# Designing a minibinder against TrmO

The surface our binder covers on the tRNA methyltransferase TrmO consists of exposed β-strands and neighbouring loops. Valines, a leucine and several prolines provide nonpolar patches, with acidic and basic side chains scattered around them.

Target sequence: MTEPHDRAGNTADFTLRPIGVVRASPYRAQGDAPRQGRSAPTVVTEIEVFERYREGLGTLDGISHIHVLLWFDRANRDSLIAHPPHRGGEARPVFCTRSPSRPNPIGLNLAEVLSLRDGVITVAGMDAFEETPVLDIKPYVPSIDCIPDARDILSERPAPATGQ

Starting minibinder, 92 residues: GETVTVHVIIWMLDENGKKVVGLEWPIDVPADDSITEDDLIEIGREFAAEFVNPEKYDLLLLTFVIKVGDETEIIDVPAKRDGDDYVPVDAQ

Modelled complex:
């Protein structure tokens, strides 16, 4: 018994410090979510970066998109099996899915930066509840992050009916 | 000509002025001086009339984000319900 303090398997514990929080998100209440219409809008969200970390934002000049790492504080952290909906709820190993219920429920979101003002980033295309902790922000860099030839696990569909 | 993208944002506000719902549309406008702030406000009002339920929200904030190269200009226009429409109000 070499590590009596290591309750998370084989690594020492460490502390994460959220840098901010999701503000102004329509996903707080289901009845307030926008519906698709003729000229369907994109949902806008505000991310507040806490005062002590605001220097790390600079101006975001030249950065059109960011990765936003969220902490899903209400997720089930004991599950190693997920049931992704696009596959009819088939059980899958959790690390082969993007399911939020996982040992470390980190959300990975790509969002468009609309503006930065007074430590508040206004973004489009982020799906997160109000008050969700923000762990980190990184620029999306297409030459690093984009792999256009990668297989898209979300495009898999049930086989068509036989004989047709 | 050249165009500039403007992000038209409608913030629906609660009675205390807190942002509750934000919706965004990108639009392309001519890069010349032909597009005025009043033109942008009219576009925002037309989107608000189409997408905002006036029975739920008395107050909006119309925000226009104009990006030209690395520069960003932000114009905020408070608006209040007038019947089934929204009209700008003077900033105080």
């Amino acid at each position: 018994m070499t590590e009596p303090h290591d309750r998370a398997g084989n690594t020492a514990d460490f502390t994460l410090r959220p840098i901010g929080v999701v503000r102004a998100s329509p996903y707080r209440a289901q009845g307030d979510a926008p519906r698709q219409g003729r000229s369907a809008p994109t949902v806008v969200t505000e991310i507040e970066v806490f005062e002590r970390y605001r220097e790390g934002l600079g101006t975001l000049d030249g950065i059109s998109h960011i990765h936003v790492l969220l902490w899903f504080d209400r997720a089930n952290r004991d599950s190693l099996i997920a049931h992704p909906p696009h596959r009819g709820g088939e059980a899958r190993p959790v690390f082969c899915t993007r399911s939020p219920s996982r040992p470390n429920p980190i959300g990975l979101n790509l969002a468009e930066v609309l503006s930065l003002r007074d430590g508040v980033i206004t973004v489009a295309g982020m799906d997160a509840f109000e008050e969700t902790p923000v762990l980190d922000i990184k620029p999306y860099v297409p030459s690093i992050d984009c792999i256009p030839d990668a297989r898209d696990i979300l495009s898999e569909r049930p086989a068509p009916a036989t004989g047709q | 000509g050249e165009t500039v993208t403007v992000h038209v944002i409608i913030w629906m506000l609660d009675e205390n002025g807190k942002k509750v719902v934000g919706l965004e549309w990108p639009i392309d406008v001519p890069a010349d001086d032909s597009i005025t702030e009043d033109d942008l406000i009219e576009i925002g009002r037309e989107f608000a009339a189409e997408f905002v339920n006036p029975e739920k929200y008395d107050l909006l904030l119309l925000t226009f984000v104009i990006k030209v190269g690395d520069e960003t200009e932000i114009i905020d226009v408070p608006a209040k319900r007038d019947g089934d429409d929204y009209v700008p109000v003077d900033a105080q």

The structures and binding outcomes that follow all come from computation, and none has been measured in an experiment.

In the starting model, the binder's second strand pairs with a target strand, with backbone hydrogen bonds from binder Gly22 and Glu24 to target Val44 and Thr42. Each new design adds mutations to the best design so far and is compared with it. Mutations always refer to the binder.

## Design 1: K19L

The K19L change seems to hurt predicted binding. Binder Lys19 sits in a loop, lying against target Glu46 and forming a salt bridge with it. Leucine has no charge and only grazes target Ala24 and Glu46. The lost charge pair is the likely cost, and we keep the starting design.

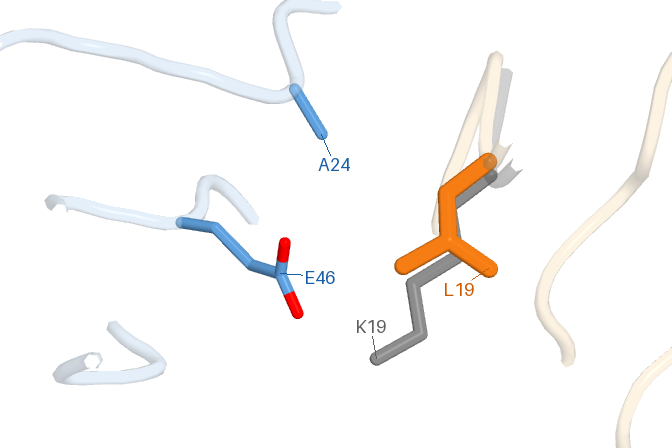
K19L beside target Ala24 and Glu46, with the old side chain in gray, the new one in orange and target residues in blue. In every panel, a dashed line is a polar contact in that particular model; only those that persist from model to model count as bonds in the text.

## Design 2: V21L and E50T

Together, V21L and E50T probably impair binding, according to the prediction. Binder Val21, on the second strand, rests on target Pro26, while Glu50, in the first helix, forms a salt bridge with target Arg38. The mutant cannot be placed reliably on the target, so we have no new contacts to read and cannot blame either mutation alone. Both are dropped.

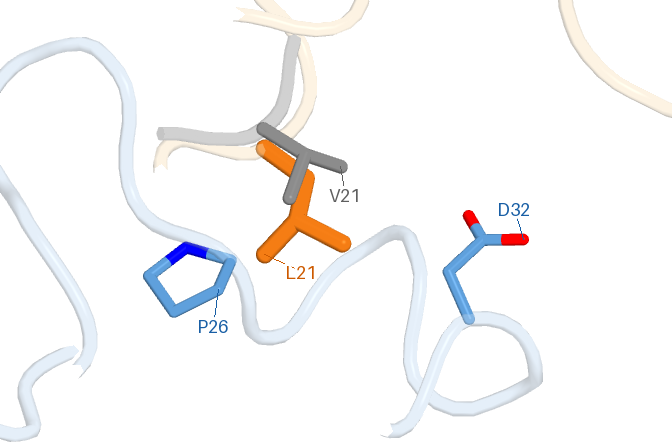
V21L with target Pro26 and Asp32.

## Design 3: V21M

For V21M, predicted binding to the target is higher. Methionine keeps valine's contact with target Pro26 and also reaches Asp32 and Pro34. Its long, flexible side chain plausibly fits this proline-containing loop better, enough to outweigh a lost salt bridge between binder Lys18 and target Glu130. This becomes the best design so far.

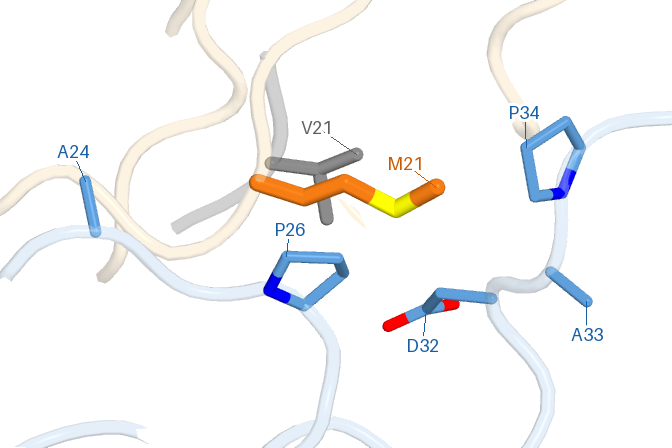
V21M with the target loop residues Pro26, Asp32, Ala33 and Pro34.

## Design 4: W11P

The W11P change seems to hurt badly in the model. Binder Trp11, on the first strand, spreads its broad ring over target Ala24, Val44, Thr45, Glu46 and Thr122. With proline, no trustworthy complex emerges. Proline removes the ring and lacks the backbone NH used in strand pairing, so both packing and fold may suffer. Trp11 stays.

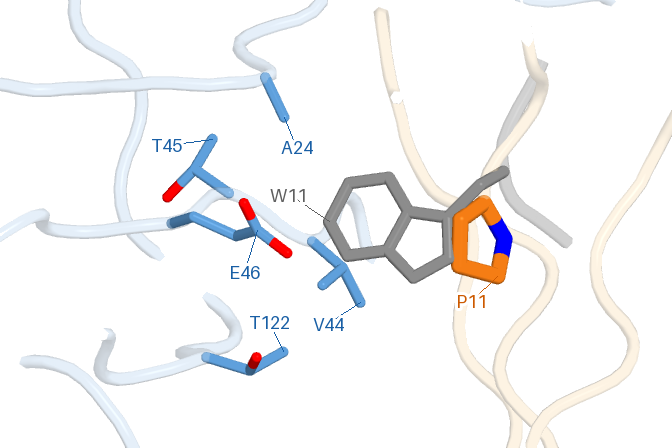
W11P with target Ala24, Val44, Thr45, Glu46 and Thr122.

## Design 5: L23Y

L23Y probably makes no difference to predicted binding. On the second strand, binder Leu23 touches target Pro34, Pro41 and Val43, and tyrosine keeps the last two. Binder Met21 also loses target Pro34, while the salt bridge from binder Lys18 to target Glu130 returns. These shifts may cancel out, and the mutation is not kept.

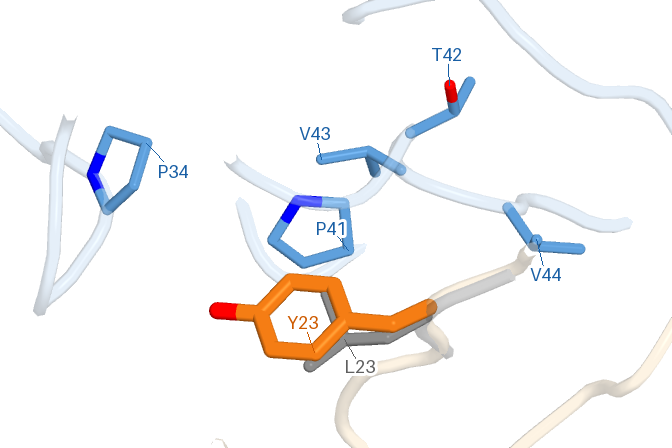
L23Y with target Pro34, Pro41 and Val43.

## Design 6: L23Y, E50Q and D85S

For L23Y with E50Q and D85S, computed binding is higher. Binder Tyr23 again lies on target Pro41 and Val43. Binder position 50 now only brushes target Arg35, whether as glutamate or glutamine, and position 85, on the fifth strand, has no consistent target contact before or after.

Since L23Y alone is neutral, the gain presumably needs one or both of the other mutations. Each removes a negative charge, but the contacts do not explain the result. All three are carried forward.

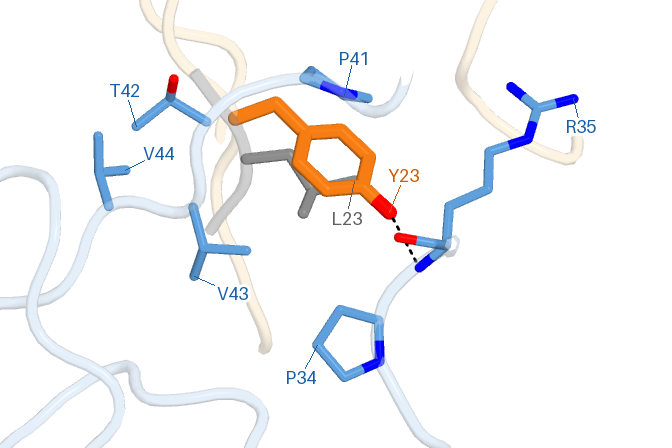
L23Y with target Pro34, Arg35, Pro41 and Val43.

## Design 7: M21Y, Y23F and F51V

The combination of M21Y, Y23F and F51V seems to hurt modelled binding. Binder Tyr21 touches target Ser25 and Pro26 but gives up methionine's reach to Pro34, which binder Phe23 picks up alongside Pro41 and Val43. In the helix, binder Phe51 covers target Arg35 and Pro41, whereas the smaller valine reaches only Pro41. Binder Lys19 also slips off target Ala24. Any of these shifts could contribute, and the set is discarded.

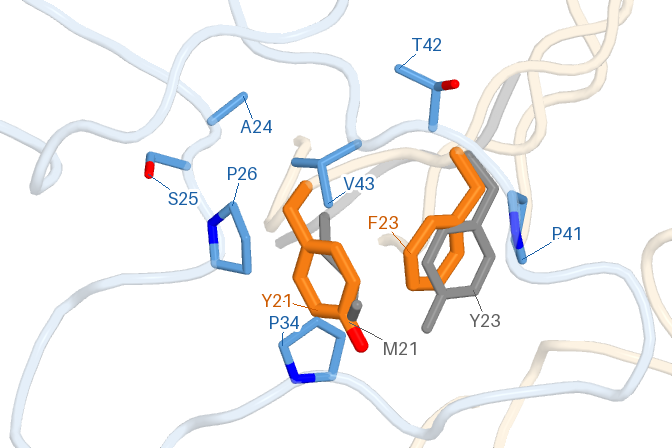
Y23F and M21Y with target Ser25, Pro26, Pro34, Pro41 and Val43.

## Design 8: K19Y

K19Y probably impairs binding, and the predicted loss is large. Like lysine, tyrosine lies against target Ala24 and Glu46, but it cannot form the salt bridge. Elsewhere, binder Trp11 loses target Thr122 and binder Tyr23 gains target Arg35. Two uncharged replacements have now fared worse, suggesting that packing cannot stand in for the positive charge. We retain Lys19.

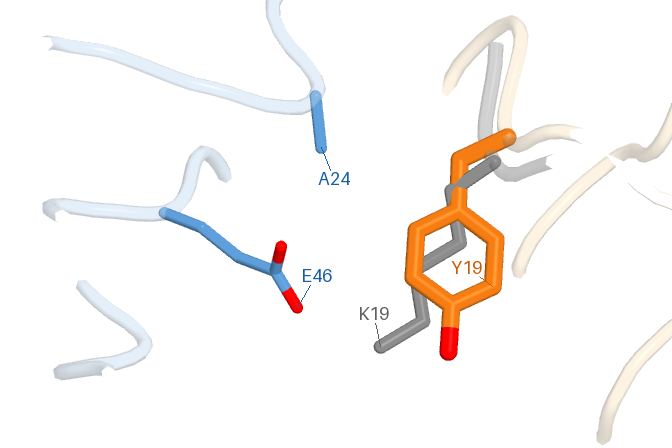
K19Y with target Ala24 and Glu46.

## Design 9: A91E

For A91E, predicted binding holds steady. This loop position near the binder's C-terminus makes no lasting target contact as alanine or glutamate, so the added charge presumably has little to act on. The best design so far is unchanged.

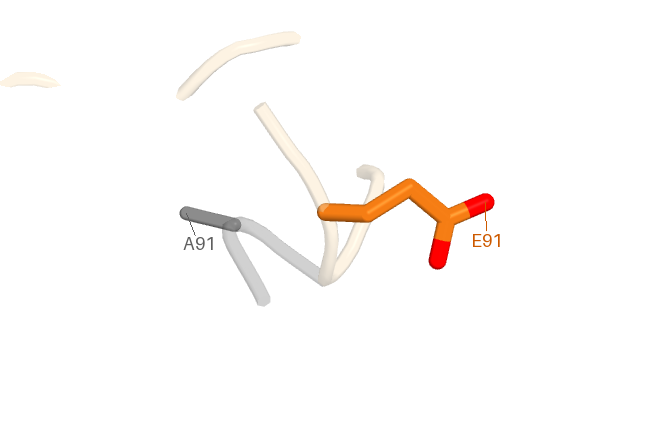
A91E, with no target residue close enough to be drawn.

## Design 10: E24A and F51N

The paired E24A and F51N changes seem to help predicted binding. Binder Ala24 preserves the backbone hydrogen bond to target Thr42 but gives up glutamate's packing on Val44 and Leu114. Binder Lys67 also leaves target Leu114. In the helix, Asn51 trades phenylalanine's packing on target Arg35 and Pro41 for a hydrogen bond to Arg35.

Taking a carboxylate away from nonpolar side chains may spare the cost of stripping off its water, and asparagine is a reasonable polar partner for arginine. We cannot separate the two effects, and both mutations enter the best design so far.

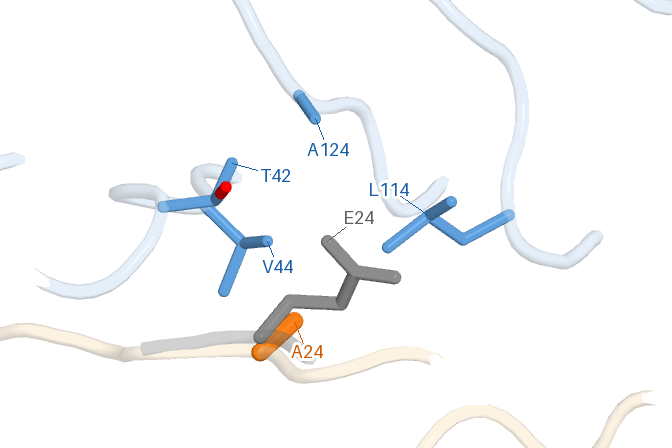
E24A with target Thr42, Val44 and Leu114.

## Design 11: H7Y, W11L and A24K

H7Y, W11L and A24K together probably impair binding, by a wide margin in the model. On the first strand, binder Tyr7 keeps histidine's contact with target Leu114 and adds a hydrogen bond to Glu112. Binder Lys24 keeps the strand pairing and, along with Ile9, also reaches target Leu114.

Binder Leu11, however, holds none of tryptophan's contacts, and binder Lys19, Met21 and Tyr23 each lose an interaction. The missing ring is the leading suspect, in keeping with W11P, though it is not isolated here. None of the three is kept.

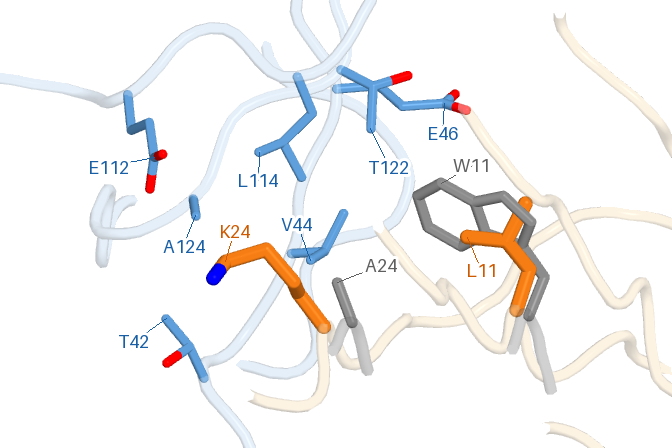
A24K and W11L with target Thr42, Val44, Glu46, Leu114 and Thr122.

## Design 12: I9K, Y57E and I74L

For I9K, Y57E and I74L, computed binding is much lower. Beforehand, binder Ile9 on the first strand skims target Val44, Leu114 and Thr122, loop residue Tyr57 hydrogen-bonds to target Asp32, and Ile74 on the fourth strand leans on target Arg117. The mutant's position on the target is too uncertain to interpret. Lysine near a nonpolar patch and glutamate near an aspartate are both plausible liabilities. We discard the set.

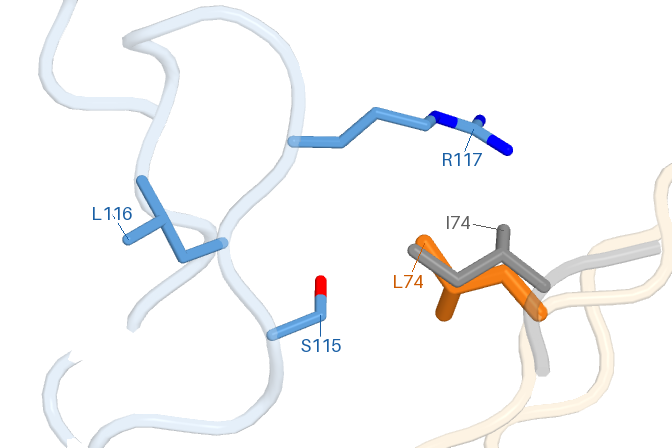
I74L with target Ser115, Leu116 and Arg117.

## Design 13: Y23L

The Y23L change seems to do nothing to predicted binding. Binder Tyr23, which by now hydrogen-bonds to the backbone of target Arg35, gives way to a leucine that keeps target Pro41 and Val43 and adds Pro34. The bond from binder Asn51 to target Arg35 disappears too, so neither hydrogen bond looks essential, at least when packing replaces them. Tyr23 remains.

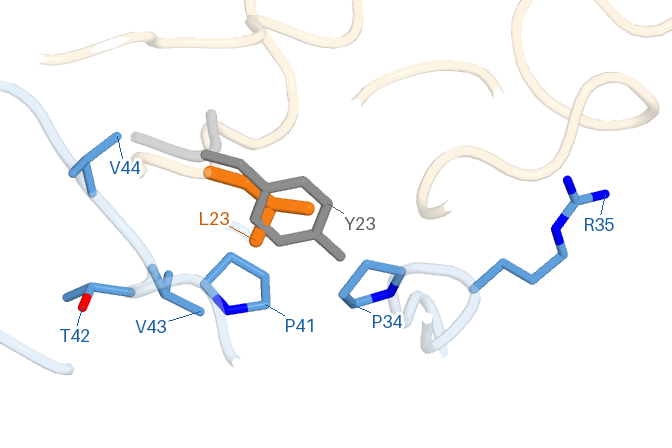
Y23L with target Pro34, Arg35, Pro41 and Val43.

## Design 14: K18E, K19R and A24S

K18E, K19R and A24S probably impair binding, with a steep predicted drop. Binder Lys18 is in marginal contact with target Glu130, and glutamate loses even that. Binder Arg19 keeps the salt bridge to target Glu46, but loses lysine's packing and approaches the like charge of target Arg117. Binder Ser24 keeps the backbone bond to target Thr42. Poorer charge matching in the loop is a reasonable inference, without singling out one mutation. All three are dropped.

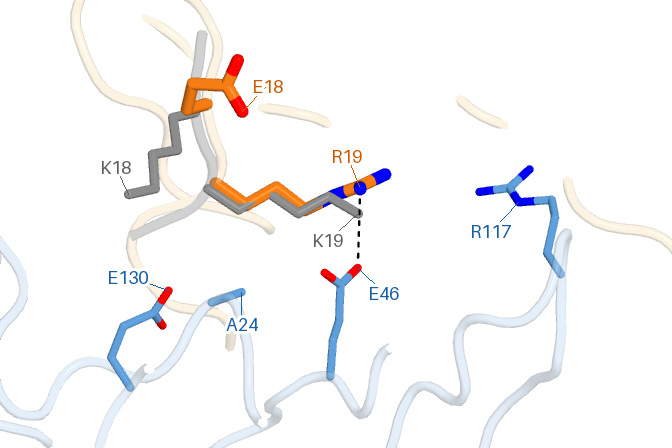
K19R and K18E with target Ala24, Glu46, Arg117 and Glu130.

## Design 15: V20N

For V20N, modelled binding is far lower. Binder Val20, on the second strand, only grazes target Ala24, Ser25 and Pro26, and asparagine does likewise while also brushing Arg28. Further away, binder Met21 loses target Pro34 and both hydrogen bonds to target Arg35 vanish, although binder Lys18, Tyr23 and Trp25 gain contacts.

These shifts do not readily explain so large a loss. Valine favors β-strands much more than asparagine does, so it may be holding the binding strand in shape. Val20 stays.

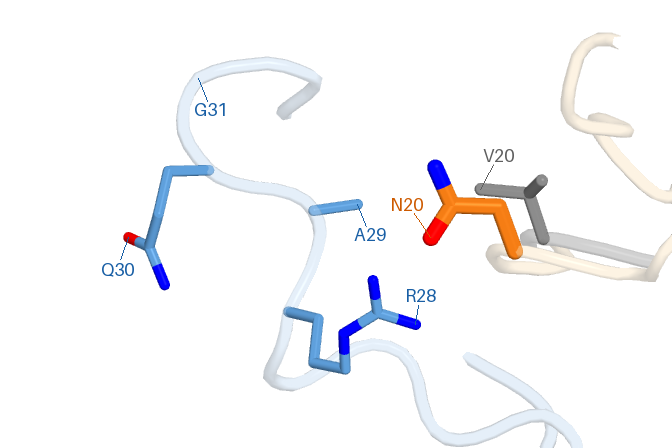
V20N with target Arg28, Ala29, Gln30 and Gly31.

## The resulting design

Design 10 is the best overall, carrying V21M, L23Y, E24A, E50Q, F51N and D85S. Its predicted binding is far better than that of the starting design, and its interface is modelled with confidence.

Final sequence: GETVTVHVIIWMLDENGKKVMGYAWPIDVPADDSITEDDLIEIGREFAAQNVNPEKYDLLLLTFVIKVGDETEIIDVPAKRDGDSYVPVDAQ

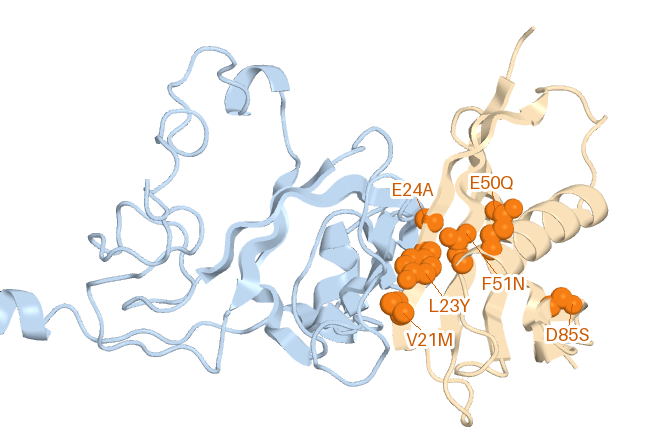
The final complex, with the target in pale blue, the binder in pale orange and side chains that differ from the start as orange spheres.

## What TrmO wants from a binder

The predictions favor a binder strand paired with target Thr42 and Val44 through positions 24 and 22. Along it, they favor valine at 20, a long, flexible methionine at 21 for the target's Pro26–Pro34 loop, and leucine or tyrosine at 23 over target Pro41 and Val43. Beside the strand, they favor tryptophan at 11, covering the patch around target Val44, and lysine at 19, facing target Glu46.

Alanine at 24 with asparagine at 51 is favored as a pair, and glutamine at 50 and serine at 85 likewise have support only in combination. At the edges, the preferred model retains binder Lys56 and Tyr57 against target Asp32, and binder Ile74 and Asp76 against target Arg117.

The predictions argue against shrinking binder Trp11, removing the charge of Lys19 or placing asparagine at 20. They also counsel caution with new charges near like charges on the target.